Designing a nanobody against an Adhaeribacter STAS/SEC14 domain protein

A phenylalanine on a helix marks the centre of this binding site, with nanobody side chains gathered around its ring. It belongs to our target, a STAS/SEC14 domain-containing protein from Adhaeribacter, of which we may be seeing a single domain.

Target sequence: MIYFDKPFATIELEQENNLLVLTWHGFANSEEFQEARTKAVQLSRLHGIKRWVSNMKEMKAIRQADQEWSVNTWLPEFLTLNIEKWAIVVSDDMFNQMAMSSMMSKMRPRLPYPVEYFQDVNAARNWAVR

Starting nanobody: QVQLVESGGGSVQPGGSLRLSCVVSGYPISRLLVGWFRQVPGKGLEWVSGIIIRSGDTYYADSVKGRFTISQDNAKNTVYLQMNSLKPEDTAMYYCAAVPEDASPNRDPYYWGKGTQVTVSS

Predicted structure:
């Protein structure tokens, strides 16, 4: 079921699998980026989500300020969730890959569960729900 | 607006070196993500190197690791690509690109230079 559907991002929940799929569409400005990420945490808390897929395949650059916001503001809220697995579909955009590498180098030591990288969303989803 | 001008291209022998410059005007580079890309005519654009200016983190394509170095000079609002041990396959048009921290809300946040030619004669 789709719970958030904007030009820049879509959030789908598979409640049977306790799964959230956050899909990005191109470039999101700071307001849009933060809105989608915040909504995903709120939906995860409300519905007891334990499995995340971040589909960044078509996502473009993440601004430096939003990288900082992710580590300093968003991550503490994300850590309040009972997440068991986080699958990430790697972007084709190299600016996005740089941003993800930078953010994850700071976030990864604080994440107490598996984070895995995939080239396609079906593989990511199949891993996340097992 | 943000403008990028590449320079430093030219012709060199295999094994030679060149330093490309990307001079940015209209925006401080300290608030940018900057990357170098290259294109051989008739082929797709290939990413070469990138830098997150504020953190200083640098990134390289496997094909250039150990030979190319990306760096910055904030006082000159300039990003450099030092290219050593050049090979014929490095022959391409080289472009710098940037993403501003507070870019316009349009769908395409990228700014591109016009390119500088690098030719490594065989």
């Amino acid at each position: 079921m789709i719970y958030f559907d904007k030009p820049f991002a879509t959030i789908e929940l598979e409640q049977e699998n306790n799964l959230l799929v956050l899909t990005w569409h191109g470039f999101a400005n700071s307001e849009e980026f933060q809105e989608a990420r915040t909504k995903a945490v709120q939906l995860s808390r409300l519905h007891g989500i334990k499995r995340w897929v971040s589909n960044m395949k078509e996502m473009k650059a993440i601004r430096q300020a939003d990288q900082e916001w992710s580590v300093n503001t968003w991550l503490p809220e994300f850590l309040t969730l009972n997440i068991e697995k986080w699958a990430i579909v790697v972007s084709d955009d190299m600016f996005n890959q740089m941003a993800m590498s930078s953010m994850m180098s700071k976030m990864r030591p604080r994440l107490p569960y598996p984070v895995e990288y995939f080239q396609d969303v079906n593989a990511a989803r199949n891993w996340a729900v097992r | 607006q943000v403008q990028l001008v590449e320079s430093g291209g030219g012709s060199v022998q295999p094994g030679g070196s060149l330093r490309l410059s990307c001079v940015v005007s209209g925006y401080p580079i300290s608030r940018l993500l900057v990357g170098w890309f290259r294109q051989v005519p008739g082929k797709g654009l290939e990413w070469v190197s990138g830098i997150i200016i504020r953190s200083g983190d640098t990134y390289y394509a496997d094909s250039v690791k150990g030979r190319f170095t990306i760096s910055q000079d904030n006082a000159k609002n300039t990003v450099y690509l030092q290219m050593n041990s050049l090979k014929p396959e490095d022959t391409a048009m080289y472009y710098c690109a940037a993403v501003p921290e507070d870019a316009s809300p349009n769908r395409d946040p990228y700014y591109w230079g016009k390119g500088t030619q690098v030719t490594v004669s065989s």

Numbering runs sequentially along each chain and follows no antibody scheme. Every structure and outcome here is a computed prediction, untested by experiment.

That phenylalanine is target F95, and the binder meets it with L33 in CDR1, framework F37, and A97, V99 and Y110 in CDR3. Framework W47 rests on target M94. CDR2 covers target M98 and its surroundings, while CDR3 reaches the target's loops at F27 and K60 to R63. All edits are to the binder, and the starting design is the current lead until a candidate beats it.

Binder G50 in CDR2 only grazes target M98, as R107 in CDR3 does target F27. Is a candidate with G50→D and R107→W a poorer binder than the current lead?

Result: Yes, it is predicted to be far poorer, and no reliable pose emerges. Burying a carboxylate beside methionine could be costly, but the tryptophan may share the blame.

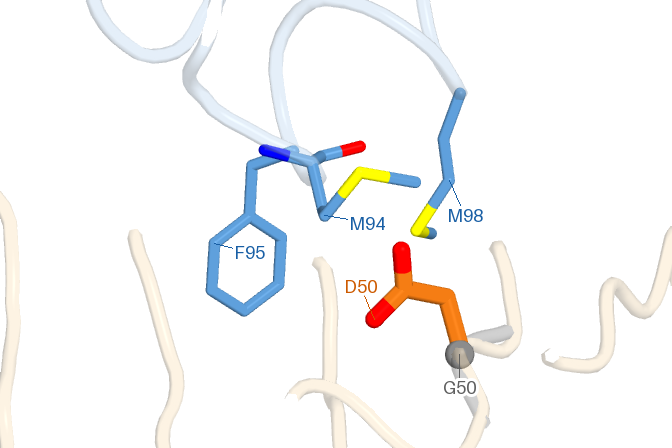
G50→D is overlaid on the earlier pose beside target M94, F95 and M98, with the old residue gray, the new one orange and the target blue. Throughout, dashed lines are the polar contacts of just the one model drawn; the discussion ignores those that don't recur across predictions.

Binder Y110 lies against target K60, A61 and F95, and hydrogen-bonds to D93 and the A61 backbone. Could Y110→I, together with G50→L beside target M98, cost the binder some grip?

Result: Yes, the modelled grip loosens greatly, and the binder cannot be placed with confidence. Isoleucine lacks tyrosine's hydroxyl, and leucine may crowd the helix.

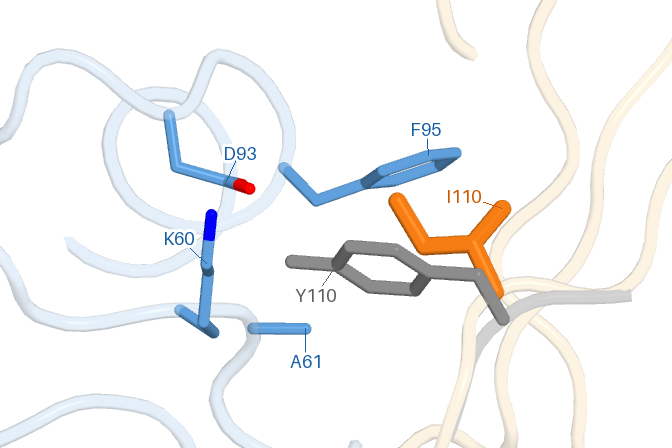
Y110→I is overlaid on the earlier pose among target K60, A61, D93 and F95.

Binder S104 in CDR3 just brushes target R63. If a candidate combined S104→W with G50→N, next to target M98, would it lose grip?

Result: Yes, its grip is expected to loosen, though less severely than in the preceding candidates. Its pose is uncertain, so contacts cannot explain the milder loss.

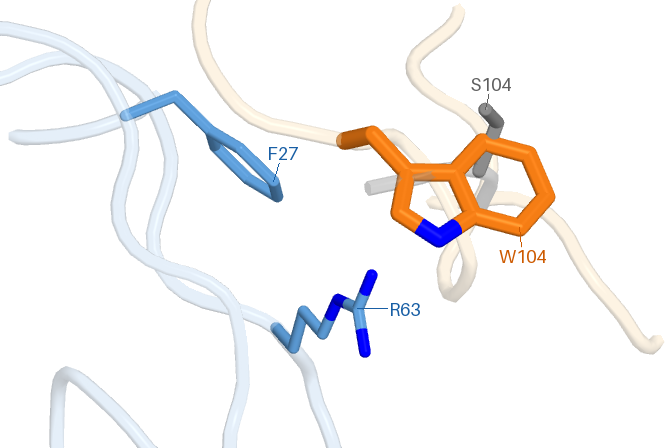
S104→W is shown with target F27 and R63.

Now take G50→K alone, replacing the glycine that skims target M98. Is this a poorer binder than the current lead?

Result: Yes, far poorer in the prediction, with no dependable pose. Here position 50 alone is responsible. Since acidic, hydrophobic, neutral polar and basic replacements all appear in losing candidates, the likeliest problem is lack of room for a side chain.

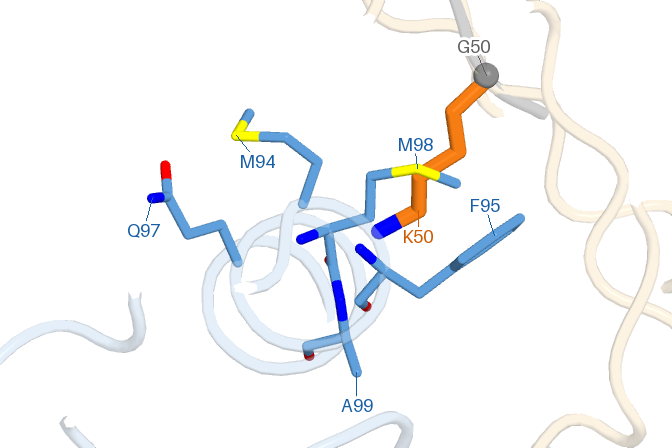
G50→K is overlaid on the earlier pose beside target M94, F95, Q97, M98 and A99.

Could Y110→I by itself, removing the tyrosine that spans target K60, A61, D93 and F95, cost the binder some grip?

Result: Yes, the predicted grip loosens sharply, and no convincing complex forms. Hydrophobic bulk is apparently insufficient where tyrosine supplies both a flat ring and hydrogen bonds.

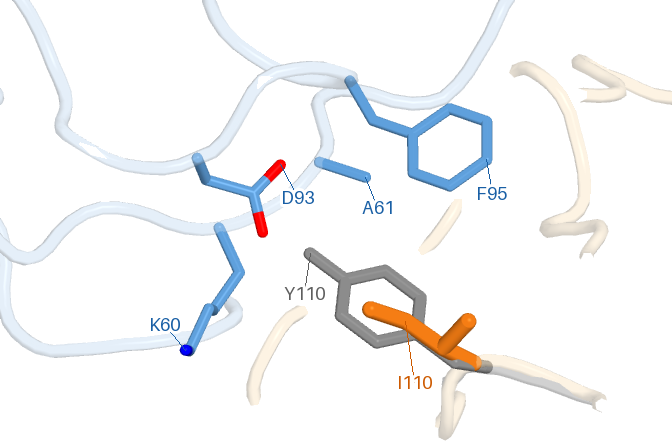
Y110→I is superimposed on the earlier pose with target K60, A61, D93 and F95.

In CDR3, V99 sits against target A61 and F95, while P100 hardly reaches target R63. Would a candidate with V99→T and P100→L lose grip?

Result: No, its computed grip stays about the same, and the current lead is kept. T99 retains valine's partners, probably because the two share a branched shape, and L100 remains peripheral. Binder L32 gains a backbone hydrogen bond to target Q64, binder Y59 bonds to the backbone of target M98, and binder E101 trades target A65 for R63, all without clear net benefit.

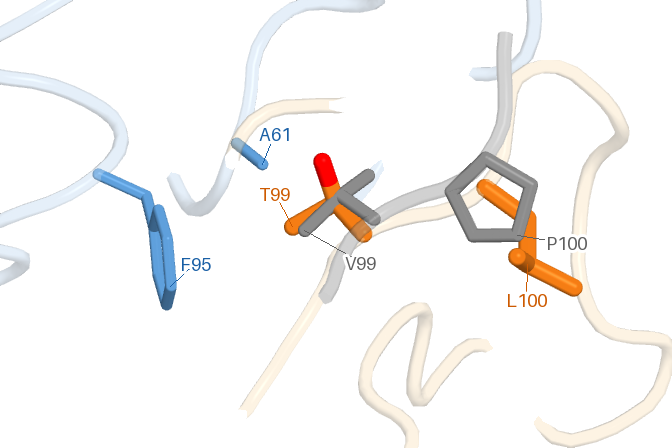
V99→T and P100→L are shown with target A61 and F95.

Binder P109 in CDR3 rests against target F27. Is the P109→F candidate a poorer binder than the current lead?

Result: Yes, it is predicted to be much poorer, with no trustworthy pose. Proline's compact ring suits an aromatic face, and its rigid backbone may position the neighbouring Y110. Phenylalanine could upset either role.

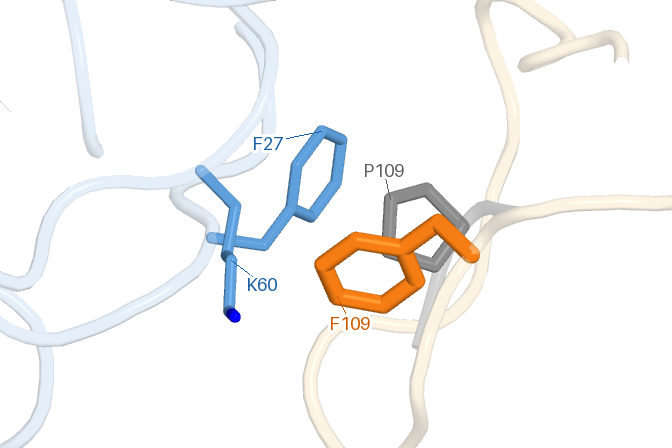
P109→F is shown with target F27 and K60.

Binder I52 in CDR2 presses on target M98, which G50 only grazes. Could G50→D with I52→T weaken the binder's hold?

Result: Yes, the modelled hold is far weaker, and the pose is unresolved. Both edits put polar groups near a greasy methionine. Since every candidate with an edit at position 50 has lost ground, we cannot judge the threonine separately.

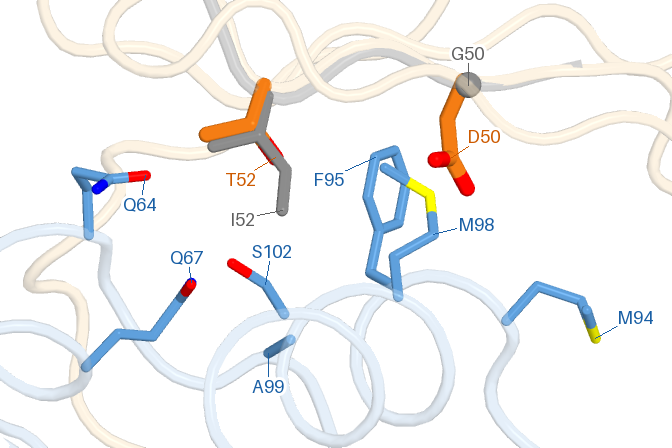
I52→T and G50→D are overlaid on the earlier pose with target Q64, Q67, M94, F95, M98, A99 and S102.

Consider binder Y110 again, with its ring against target K60, A61 and F95 and its hydrogen bonds to D93 and the A61 backbone. If the Y110→R candidate were made, would it lose grip?

Result: Yes, its grip is expected to loosen greatly, and no believable pose is found. Arginine could in principle pair with target D93, but its flexible, charged side chain is probably a poor substitute for an aromatic ring beside target F95.

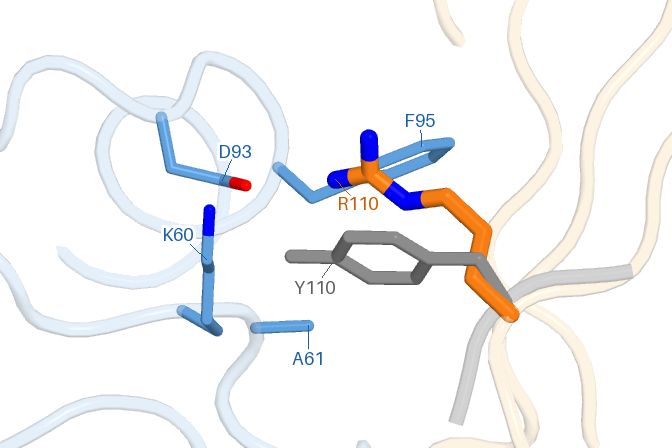
Y110→R is overlaid on the earlier pose with target K60, A61, D93 and F95.

Binder L33 contacts target F95, and E101 in CDR3 contacts target A65. Is a candidate with L33→P and E101→L a poorer binder than the current lead?

Result: Yes, it is predicted to be poorer, and its placement is uncertain. Proline may distort CDR1 and uncover part of target F95, though the effect of E101→L cannot be separated out.

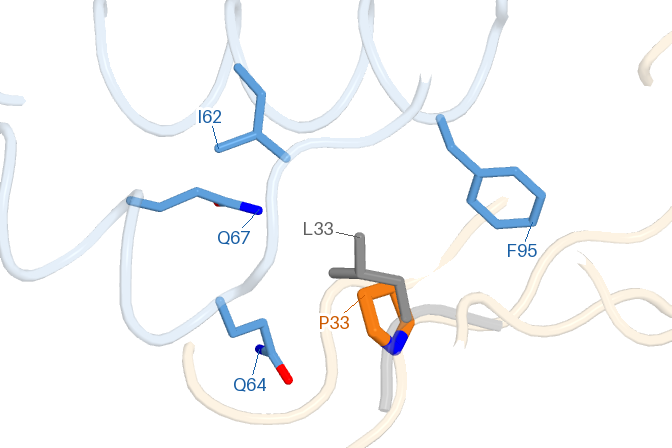
L33→P is shown with target I62, Q64, Q67 and F95.

Return to binder V99, against target A61 and F95, and binder P109, against target F27. Could V99→L with P109→Y cost the binder some grip?

Result: Yes, the modelled grip is far looser, without a reliable pose. An aromatic residue at 109 could be enough to explain this, as P109→F suggests, so the leucine's effect remains unknown.

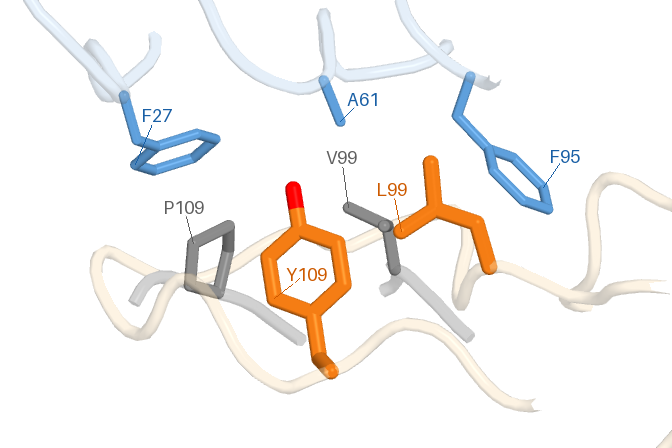
V99→L and P109→Y are shown with target F27, A61 and F95.

In CDR2, R54 lies along target Q64 and E68, forming a salt bridge with the latter, and D57 hydrogen-bonds to target S102. If a candidate carried R54→P and D57→E, would it lose grip?

Result: No, the predicted grip tightens, and both edits enter the current lead. The longer E57 keeps the hydrogen bond, nestles against target S102 and reaches target K106 for a salt bridge. P54 still touches target Q64, while binder R31 takes over the bridge to target E68. Glutamate's extra reach plausibly helps, but neither edit is tested alone.

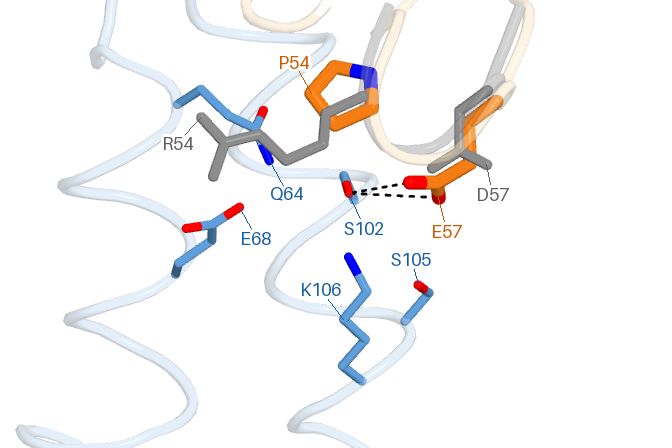
D57→E and R54→P are shown with target Q64, E68, S102, S105 and K106.

Binder Y59 in CDR2 covers target M98 and S101. Is the Y59→W candidate a poorer binder than the current lead?

Result: No, it is computed to bind better, and W59 joins the current lead. The partners are unchanged, so the larger ring probably covers the same stretch of helix more fully.

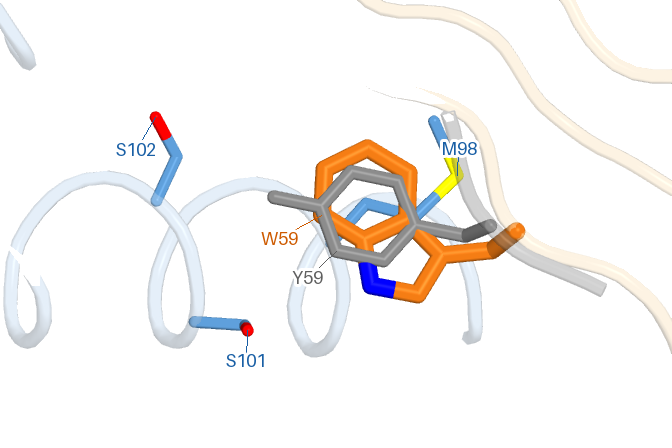
Y59→W is shown with target M98, S101 and S102.

In the current lead, P54 touches target Q64, and A103 in CDR3 now sits against target F27. Could P54→R with A103→F weaken the binder's hold?

Result: Yes, the predicted hold is far weaker. F103 contacts target F27 and A61 and makes a backbone hydrogen bond to R63, but binder R54 finds no lasting partner and the pose shifts. Binder L33 and F37 leave target F95, binder F37 and L45 meet target M94, and binder W47 slides from M94 to target S101. Bulk at the edge may lever the binder off its central contacts.

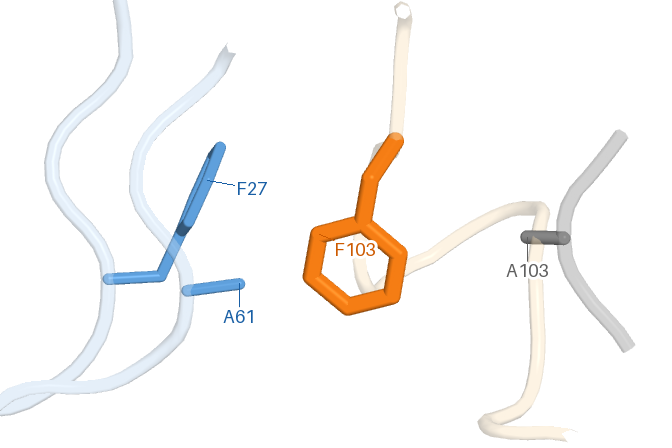
A103→F is shown with target F27 and A61, with the old binder overlaid on the new pose.

Binder E101 now touches target Q64 and hydrogen-bonds along target R63 to A65, while binder R107 forms a salt bridge with target E32. Would a candidate with E101→M and R107→Y lose grip?

Result: Yes, the modelled grip loosens greatly, leaving no credible pose. Methionine cannot replace the carboxylate's hydrogen bonds, nor tyrosine the positive charge, and either loss may matter.

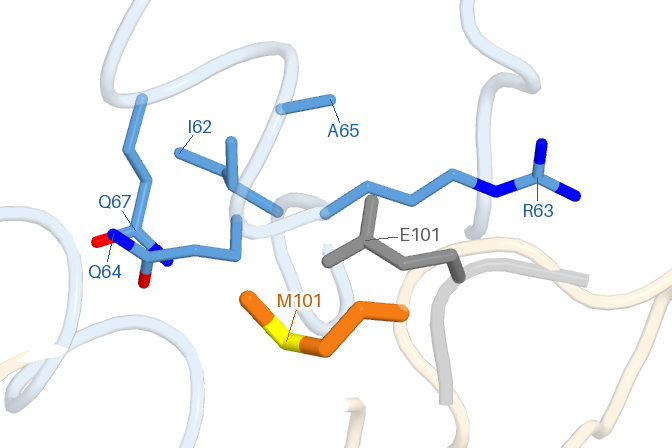
E101→M is shown with target I62, R63, Q64, A65 and Q67.

Suppose A103→F, at the contact with target F27, comes with R107→E, at the bridge to target E32. Is that candidate a poorer binder than the current lead?

Result: Yes, a large loss is predicted. F103 spreads over target F27, A61, I62 and R63, and binder P105 and Y110 pick up target N29 and F27 respectively. However, E107 has no stable partner, binder L33 leaves target Q64, and binder E101 loses its hydrogen bonds to target R63 and A65. Repulsion from target E32 and a displaced CDR3 are both plausible causes.

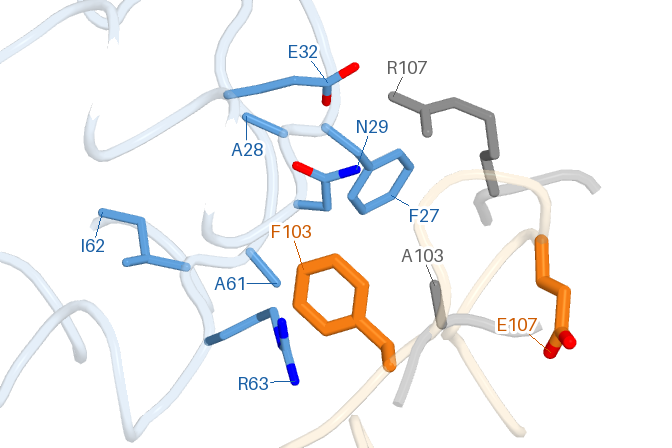
A103→F and R107→E are shown with target F27, A28, N29, E32, A61, I62 and R63.

Binder L33 lies against target Q64 and F95, and binder P54 also touches Q64. Could L33→M with P54→R cost the binder some grip?

Result: No, the predicted grip tightens, and this candidate becomes the current lead. M33 keeps leucine's partners, and R54 regains its salt bridge with target E68, although binder E101 loses its hydrogen bonds to target R63 and A65. Flexible methionine may fit more snugly, and arginine may help when the pose lets it reach E68, as it does not alongside A103→F. The credit cannot be divided.

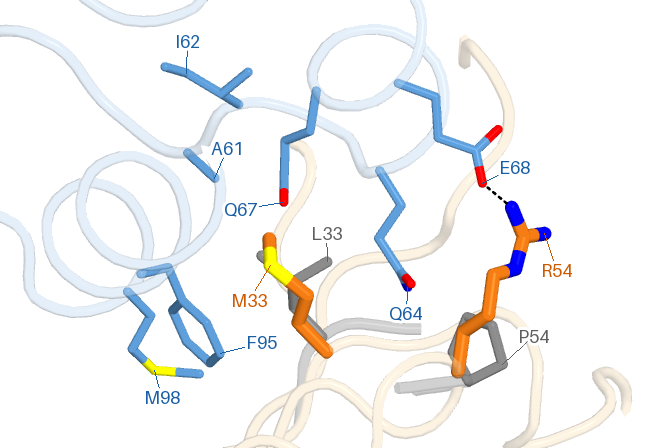
L33→M and P54→R are shown with target A61, I62, Q64, Q67, E68, F95 and M98.

This candidate is the best overall, with a confidently modelled interface and far better predicted binding than the start. Its net edits are L33→M, D57→E and Y59→W, since position 54 is back to arginine.

Final nanobody: QVQLVESGGGSVQPGGSLRLSCVVSGYPISRLMVGWFRQVPGKGLEWVSGIIIRSGETWYADSVKGRFTISQDNAKNTVYLQMNSLKPEDTAMYYCAAVPEDASPNRDPYYWGKGTQVTVSS

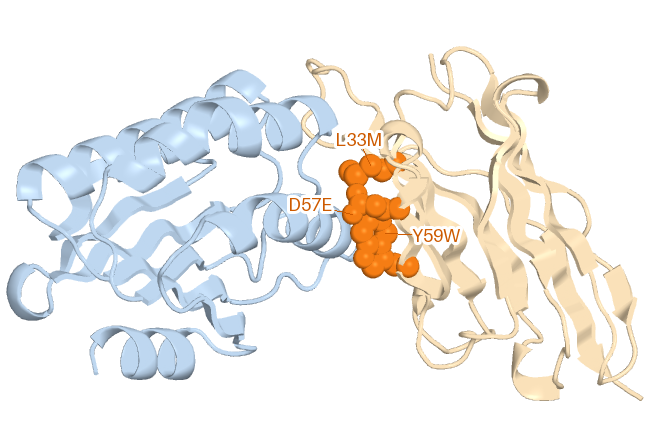
The whole complex shows the target in pale blue and the binder in pale orange, with M33, E57 and W59 as orange spheres.

So what does this target want? The predictions favor a hydrophobic pocket around target F95, built from binder M33, F37, A97, V99 and Y110, with W47 on target M94. They favor tyrosine at 110 for its ring and hydrogen bonds, and proline at 109 against target F27. Along target M98 to S102, they favor glycine at binder position 50, isoleucine at 52, glutamate at 57 and a broad tryptophan at 59. At the rim, the favored design pairs binder R54 and R107 with target E68 and E32.

The clearest things to avoid are a side chain at 50, an aromatic residue at 109 and the loss of Y110. On the weaker evidence of paired edits, the predictions also disfavor proline at 33, hydrophobic replacements for E101, phenylalanine at 103 and removal of the positive charge at 107.